Editing a nanobody against an Acidobacteriota toxin

The nanobody covers a largely helical face of a toxin from Acidobacteriota and reaches a strand near its N terminus. All structures and binding outcomes here are computed, and none is measured experimentally.

Target: MANSYKITEFAVSDLKEIWEYIAEFNSESASRTINELTEKFHLLANNPMLGRTEHDYIIGLRSFPYKKYVIYYFPTENGVEIYRVFHGARNIEDSFEDYFEGLKS

Starting binder: EVQLVESGGGLVQAGGSLRLSCAASGSISDSFVMRWYRQAPGKQRELVASILDSGSTTYVDSVKGRFTISRDNAENTLYLQMNSLKPEDTAVYYCWDLFITTQIGQYWGQGTQVTVSS

A model of the two together, with the target as the first chain:
Amino acid sequence: MANSYKITEFAVSDLKEIWEYIAEFNSESASRTINELTEKFHLLANNPMLGRTEHDYIIGLRSFPYKKYVIYYFPTENGVEIYRVFHGARNIEDSFEDYFEGLKS
Amino acid sequence: EVQLVESGGGLVQAGGSLRLSCAASGSISDSFVMRWYRQAPGKQRELVASILDSGSTTYVDSVKGRFTISRDNAENTLYLQMNSLKPEDTAVYYCWDLFITTQIGQYWGQGTQVTVSS
Repeated sequence: MANSYKITEFAVSDLKEIWEYIAEFNSESASRTINELTEKFHLLANNPMLGRTEHDYIIGLRSFPYKKYVIYYFPTENGVEIYRVFHGARNIEDSFEDYFEGLKS
Repeated sequence: EVQLVESGGGLVQAGGSLRLSCAASGSISDSFVMRWYRQAPGKQRELVASILDSGSTTYVDSVKGRFTISRDNAENTLYLQMNSLKPEDTAVYYCWDLFITTQIGQYWGQGTQVTVSS
């Protein structure tokens, strides 16, 4: 059985924002960037421990940089779950507030 | 899996109108972006028009005011209304669909020929 990735609705929203931003400047680059990120999702699904641990933010979280982006994900039994995709240098703690709010409910 | 089939192309005189349709085999309710591209003989494929799931549209400058992209999610169909056609609009027109959901996919149609005679 091949390893696979899942994408959270947060990461779906992140990818749509990335596409929209790039598409204002170059529509083909927007599509290419999404394809390149998807290739990295497949890579991580087959190599879940490849990214660095980010347990200081969320236990089990890992990060993998690609170009200007950082892919945040959780290893799963059969692959990975892509949690967020951020442009680098964002305030990481504030960006994960939605995860912690979900835990409080 | 989504299959896209274009129709509505043909031969038309300059100044005329055509409406292209792109029928999807599956639901387009979750399509993030749908587009029309065209490719004239000896040229690279170029973007003509885009429509987002929000309804927001964009057009290449050469077709603004003449072409209208729209989508009907209930009929799983994308449209391109082409008015005031010019010989330079002659091309094969392609439908394109991008899903960004729990799966990511891009799908192309096979194309429909539009020929505008002077």

Numbering runs sequentially along each chain and follows no antibody scheme. Each variant is made from the template, the best design so far, and compared with it. Edited residues belong to the binder, and the residues they touch belong to the target.

Variant 1. The edits are arginine 35 to tyrosine, isoleucine 100 to phenylalanine and isoleucine 104 to leucine. Arg35 hydrogen bonds to target Ser27, Ile100 packs against Val12, Leu15, Lys16 and Ile34, and Ile104 against Ile7, Leu15 and Phe41. Predicted affinity is about unchanged, and the template stays. The binder docks differently, with Tyr35 packing against and hydrogen bonding to target Thr38, while Phe100 and Leu104 have no lasting partners. The tie therefore says little about their fit in the original pose.

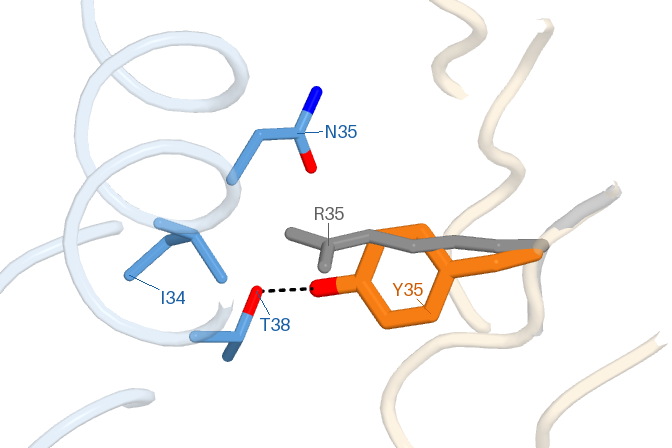
Arginine 35 to tyrosine near target Asn35 and Thr38, with the old binder overlaid on the new pose (old side chain gray, new orange, target blue). These views use one predicted model apiece and draw its polar contacts as dashes; the discussion ignores those that don't recur across predictions.

Variant 2. In CDR1, phenylalanine 32 to alanine accompanies valine 33 to tyrosine. Both old residues touch target Trp19, and Phe32 also meets Lys16 and Glu20. Predicted affinity falls sharply, and no reliable pose emerges. Losing one ring beside Trp19 while crowding in another may spoil the packing.

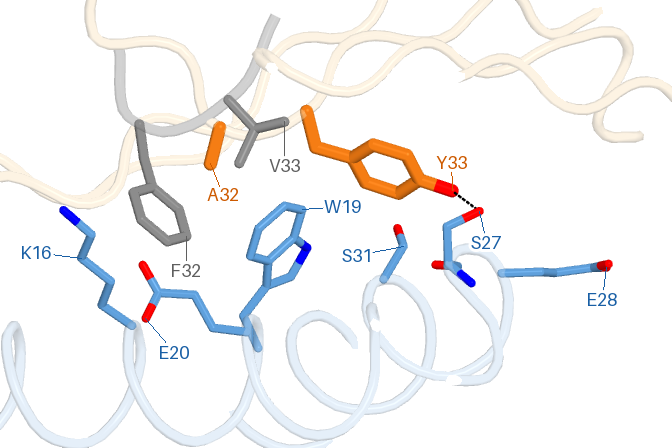
Phenylalanine 32 to alanine and valine 33 to tyrosine, with target Lys16, Trp19 and Glu20.

Variant 3. Phenylalanine 32 to tyrosine adds a hydroxyl to the ring beside target Trp19, and isoleucine 104 to lysine replaces the partner of Ile7, Leu15 and Phe41. The variant is predicted to bind far worse, with uncertain placement. Burying a charge in that nonpolar patch is a plausible cost.

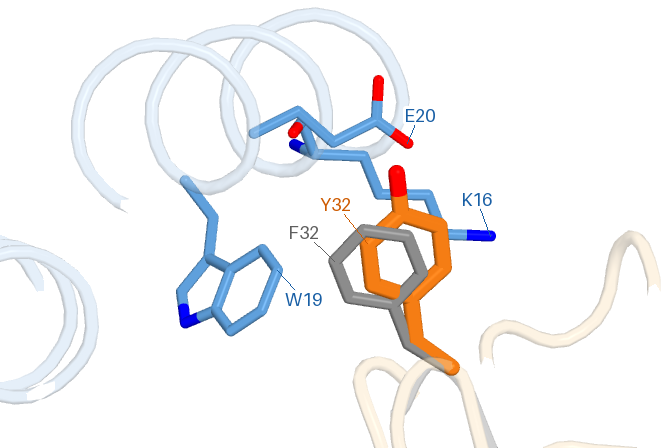
Phenylalanine 32 to tyrosine by target Lys16, Trp19 and Glu20, overlaid on the template pose.

Variant 4. The edits are phenylalanine 32 to valine, arginine 35 to glycine and leucine 98 to arginine. Phe32 and Leu98 rest on target Trp19, and Arg35 bonds to Ser27. Computed binding goes down, and the pose is unresolved. Reduced nonpolar cover for Trp19 and the missing hydrogen bond could both contribute.

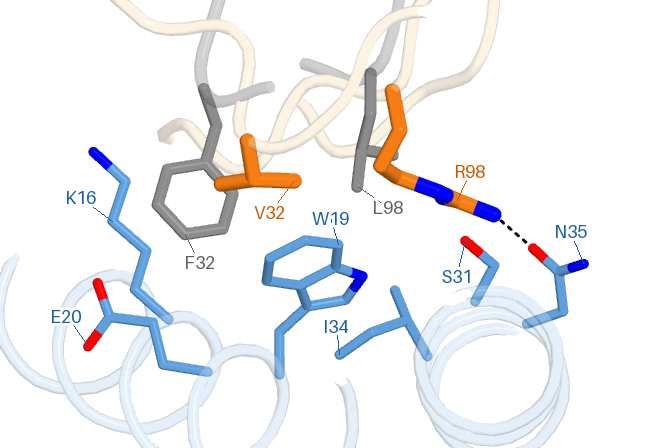
Leucine 98 to arginine and phenylalanine 32 to valine around target Trp19.

Variant 5. Aspartate 53 to tyrosine alters a CDR2 residue that grazes target Lys16, and isoleucine 100 to tryptophan alters the contact with Val12, Leu15, Lys16 and Ile34. Predicted affinity decreases greatly, leaving no dependable pose. The indole may be too bulky, and a negative charge near Lys16 disappears too.

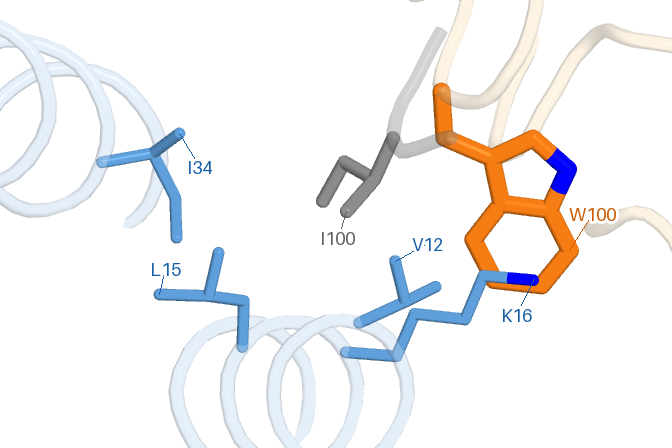
Isoleucine 100 to tryptophan by target Val12, Leu15, Lys16 and Ile34, overlaid on the template pose.

Variant 6. Phenylalanine 32 to tyrosine, against target Lys16, Trp19 and Glu20, is paired with threonine 101 to tryptophan, where Thr101 brushes Ile7 and Val12. The pair is predicted to impair binding severely, and docking is uncertain. Either the hydroxyl or the large new ring may lack room.

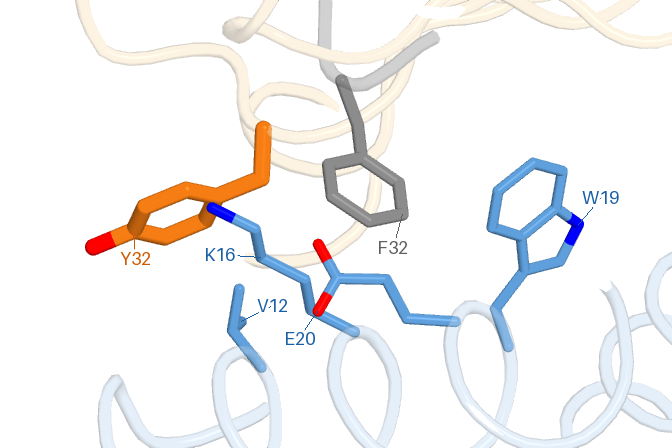
Phenylalanine 32 to tyrosine, with target Val12, Lys16, Trp19 and Glu20.

Variant 7. The edits are valine 33 to isoleucine, isoleucine 100 to phenylalanine and glutamine 106 to threonine. Val33 touches target Trp19, Ile100 lies against Val12, Leu15, Lys16 and Ile34, and Gln106 hydrogen bonds to Asn35. Predicted affinity falls, without a trustworthy pose. Phe100 again finds no clear seat, and threonine may be too short to reach Asn35.

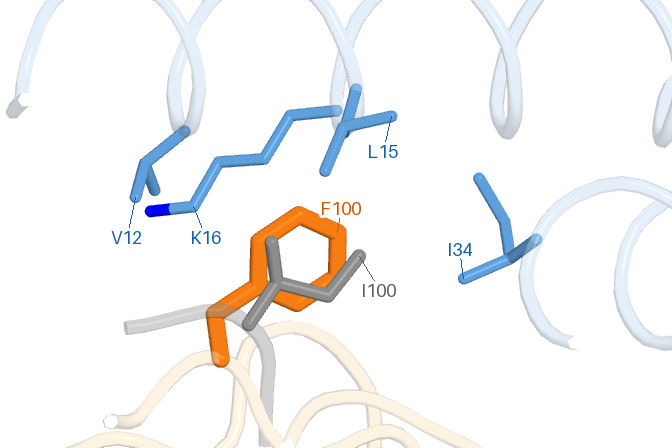
Isoleucine 100 to phenylalanine, with target Val12, Leu15, Lys16 and Ile34.

Variant 8. In CDR2, leucine 52 to alanine accompanies serine 54 to threonine. Leu52 packs against target Trp19, while Ser54 has no regular partner. Predicted affinity rises, and this becomes the template. Neither new residue holds a stable contact, so contacts do not explain the gain. Trimming Leu52 might let its neighbors settle around Trp19.

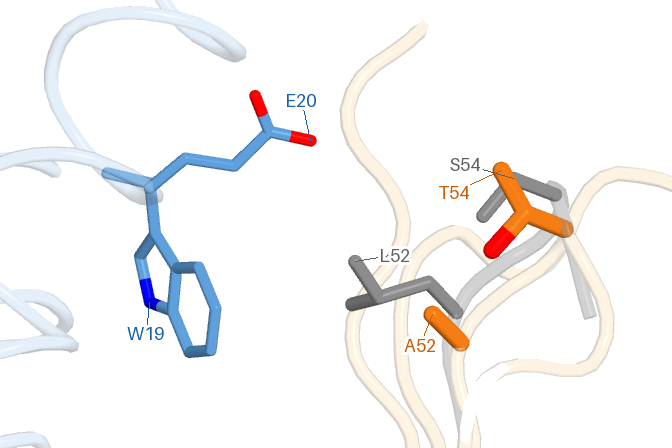
Leucine 52 to alanine and serine 54 to threonine, near target Trp19 and Glu20.

Variant 9. The edits are leucine 98 to serine, isoleucine 104 to leucine and glutamine 106 to threonine. The old residues meet target Trp19, the Ile7 and Phe41 patch, and Asn35, respectively. Computed binding goes down steeply, and the binder has no settled position. Serine offers Trp19 little nonpolar surface, though the other edits may matter as much.

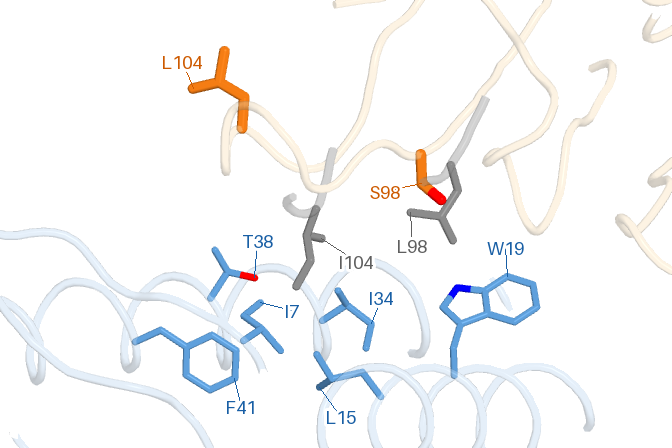
Isoleucine 104 to leucine and leucine 98 to serine by target Ile7, Trp19 and Phe41, overlaid on the template pose.

Variant 10. Phenylalanine 32 to aspartate comes with arginine 35 to lysine. Phe32 covers target Lys16, Trp19 and Glu20, while Arg35 in this template leans on Trp19 and bonds to Ser27. The variant is predicted to bind much worse and lacks a reliable pose. Aspartate may repel Glu20, and lysine lacks arginine's flat, hydrogen-bonding guanidinium group.

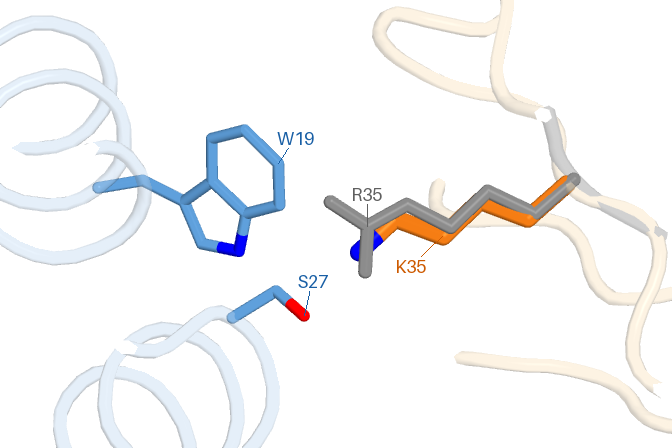
Arginine 35 to lysine by target Trp19 and Ser27, overlaid on the template pose.

Variant 11. Phenylalanine 32 to tyrosine, beside target Trp19, joins isoleucine 100 to threonine, at the contact with Val12, Leu15 and Lys16. Predicted affinity falls a long way, and placement is unclear. Both edits introduce hydroxyls where nonpolar packing seems preferred.

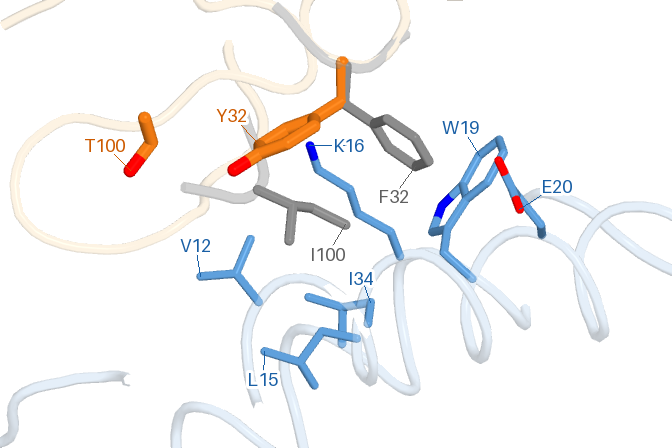
Phenylalanine 32 to tyrosine and isoleucine 100 to threonine by target Leu15, Lys16 and Trp19, overlaid on the template pose.

Variant 12. The edits are isoleucine 100 to tyrosine and threonine 102 to aspartate. Ile100 sits against target Val12, Leu15 and Lys16, and Thr102 skims Ile7, Glu9 and Val12. They are predicted to impair binding greatly, with no convincing pose. The ring may fit poorly, and aspartate may repel Glu9.

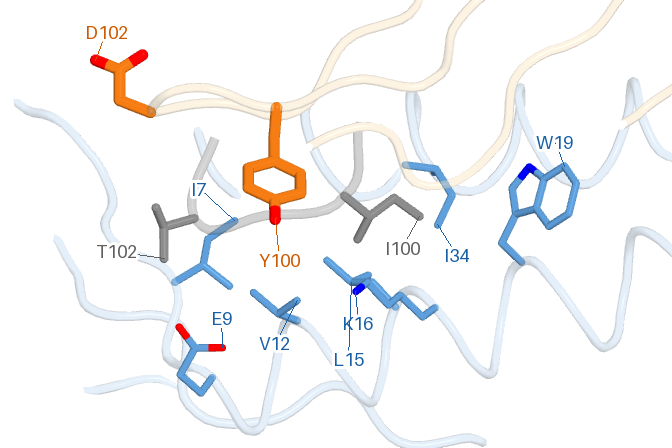
Isoleucine 100 to tyrosine and threonine 102 to aspartate by target Glu9, Val12 and Leu15, overlaid on the template pose.

Variant 13. Valine 33 to leucine and leucine 98 to tyrosine enlarge two partners of target Trp19. Predicted affinity decreases sharply, and the pose is undetermined. The space around the indole probably has little room for extra bulk.

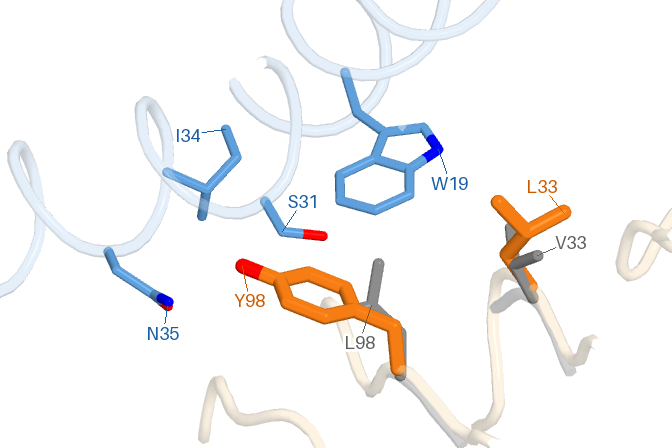
Leucine 98 to tyrosine and valine 33 to leucine, with target Trp19 and Ile34.

Variant 14. The CDR3 edits are threonine 101 to glycine, threonine 102 to valine and glutamine 106 to methionine. Both threonines graze target Ile7 and Val12, Thr102 also skims Glu9, and Gln106 bonds to Asn35. Computed binding goes up, making this the template. Met106 packs against target Ser31 and Asn35, Gly101 and Val102 touch only lightly, and Ile104 loses contact with Ile7. Methionine's flexible nonpolar chain may suit the helix surface, but no edit is tested alone.

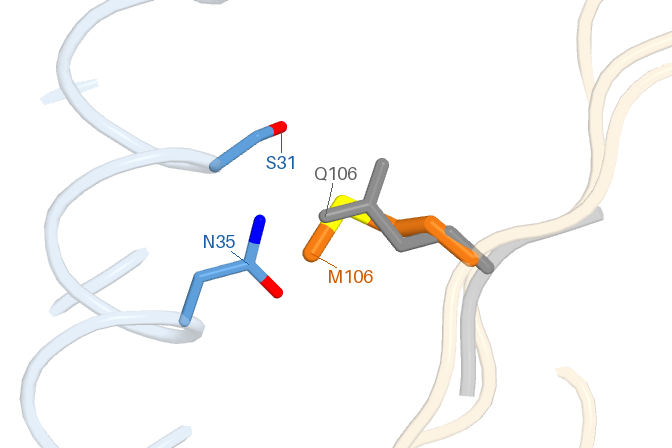
Glutamine 106 to methionine, with target Ser31 and Asn35.

Variant 15. Leucine 98 to isoleucine reshapes a contact with target Trp19, and methionine 106 to arginine replaces the partner of Ser31 and Asn35. The variant is predicted to bind far worse, with doubtful docking. Branching nearer the backbone at 98, or a charge at 106, could disrupt the fit.

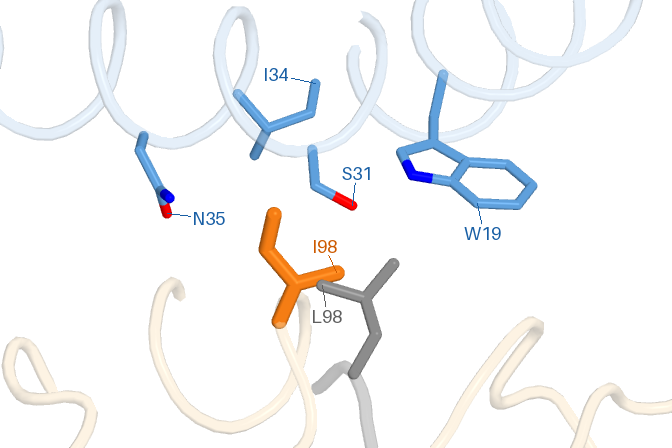
Leucine 98 to isoleucine, with target Trp19, Ser31, Ile34 and Asn35.

Variant 16. Glycine 101 to threonine restores the starting residue where Gly101 brushes target Ile7 and Val12, and glycine 105 to histidine changes a position with no consistent partner. Predicted affinity increases, and the variant becomes the template. Thr101 still touches lightly, and His105 makes no lasting contact. Elsewhere, binder Arg35 gains a salt bridge to target Glu28 and hydrogen bonds to Ser31 and the Ser27 backbone, while Met106 leaves Ser31. Replacing the glycines may stiffen CDR3 and adjust how the binder sits.

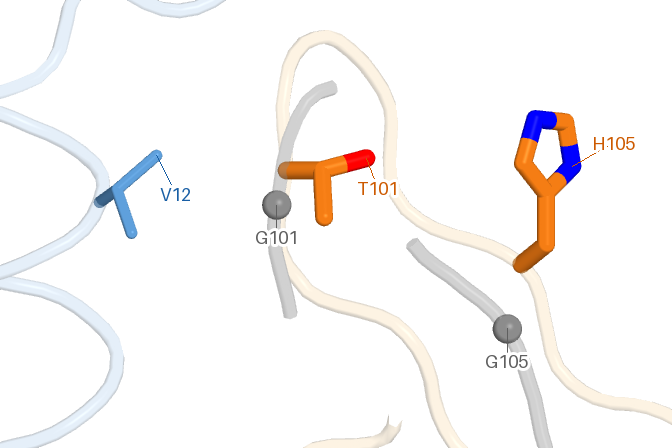
Glycine 101 to threonine and glycine 105 to histidine, with target Val12.

Variant 17. The edits are valine 102 to isoleucine and methionine 106 to leucine. In this template, Val102 packs against target Lys6 and shares a backbone hydrogen bond with Ile7, while Met106 lies on Ile34 and Asn35. Computed binding goes down markedly, and no firm pose remains. Both swaps stay nonpolar, so shape probably matters in at least one.

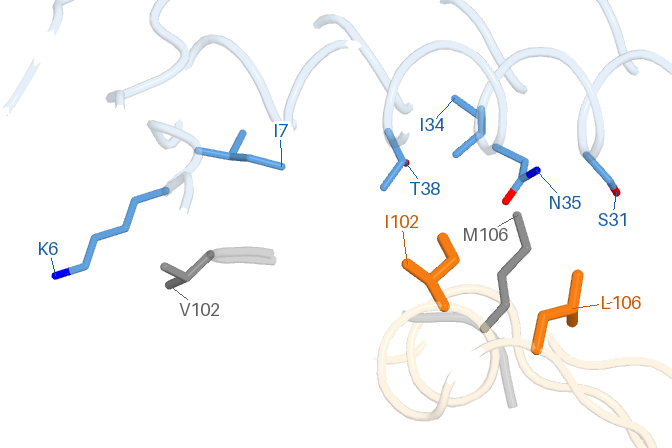
Valine 102 to isoleucine and methionine 106 to leucine by target Lys6, Ile7, Ile34 and Asn35, overlaid on the template pose.

Variant 18. The edits are arginine 35 to glycine, glutamine 103 to phenylalanine and isoleucine 104 to methionine. Arg35 engages target Trp19, Ser27, Glu28 and Ser31. Gln103 and Ile104 hydrogen bond to Tyr5, and Ile104 packs against Ile7, Ile34, Thr38 and Phe41. Predicted affinity falls steeply, and the pose is unreliable. Removing the arginine's polar network while reshaping the strand contact likely costs too much.

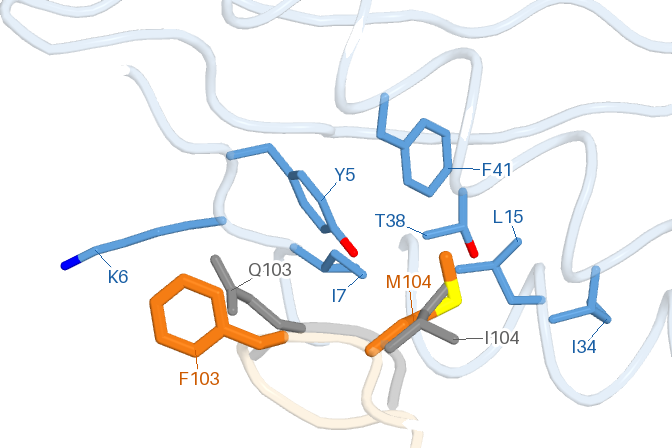
Isoleucine 104 to methionine and glutamine 103 to phenylalanine, with target Tyr5, Ile7 and Phe41.

The best design is variant 16, which has a confidently modelled interface and is predicted to bind far better than the start. It differs from the start by Ala52, Thr54, Val102, His105 and Met106.

Final binder: EVQLVESGGGLVQAGGSLRLSCAASGSISDSFVMRWYRQAPGKQRELVASIADTGSTTYVDSVKGRFTISRDNAENTLYLQMNSLKPEDTAVYYCWDLFITVQIHMYWGQGTQVTVSS

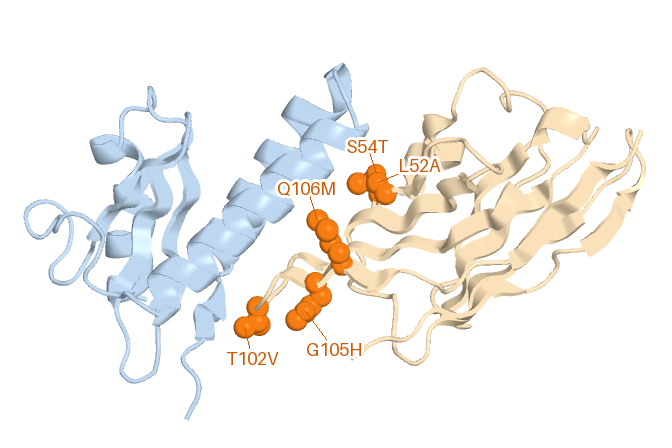
The final complex, with the target pale blue, the binder pale orange and side chains that differ from the start as orange spheres.

Because edits always come in groups, preferences at single positions are inferences. The predictions favor close nonpolar packing around target Trp19 from binder Phe32, Val33, Trp96 and Leu98, with a small residue at 52. They favor arginine at 35 for target Ser27, Glu28 and Ser31, supported by binder Tyr37 at Glu28, and aspartate at 53 opposite target Lys16.

In CDR3, they favor isoleucine at 100 against target Val12, Leu15 and Lys16, and at 104 against Ile7, Ile34, Thr38 and Phe41. Binder Val102, Gln103 and Ile104 hydrogen bond along the target strand at Tyr5 and Ile7, and flexible Met106 covers Ile34 and Asn35. In this pose, the predictions argue against rings at 100, added bulk at 33 or 98, charged or polar replacements at the nonpolar contacts, and even conservative swaps of Phe32, Arg35 or Ile104.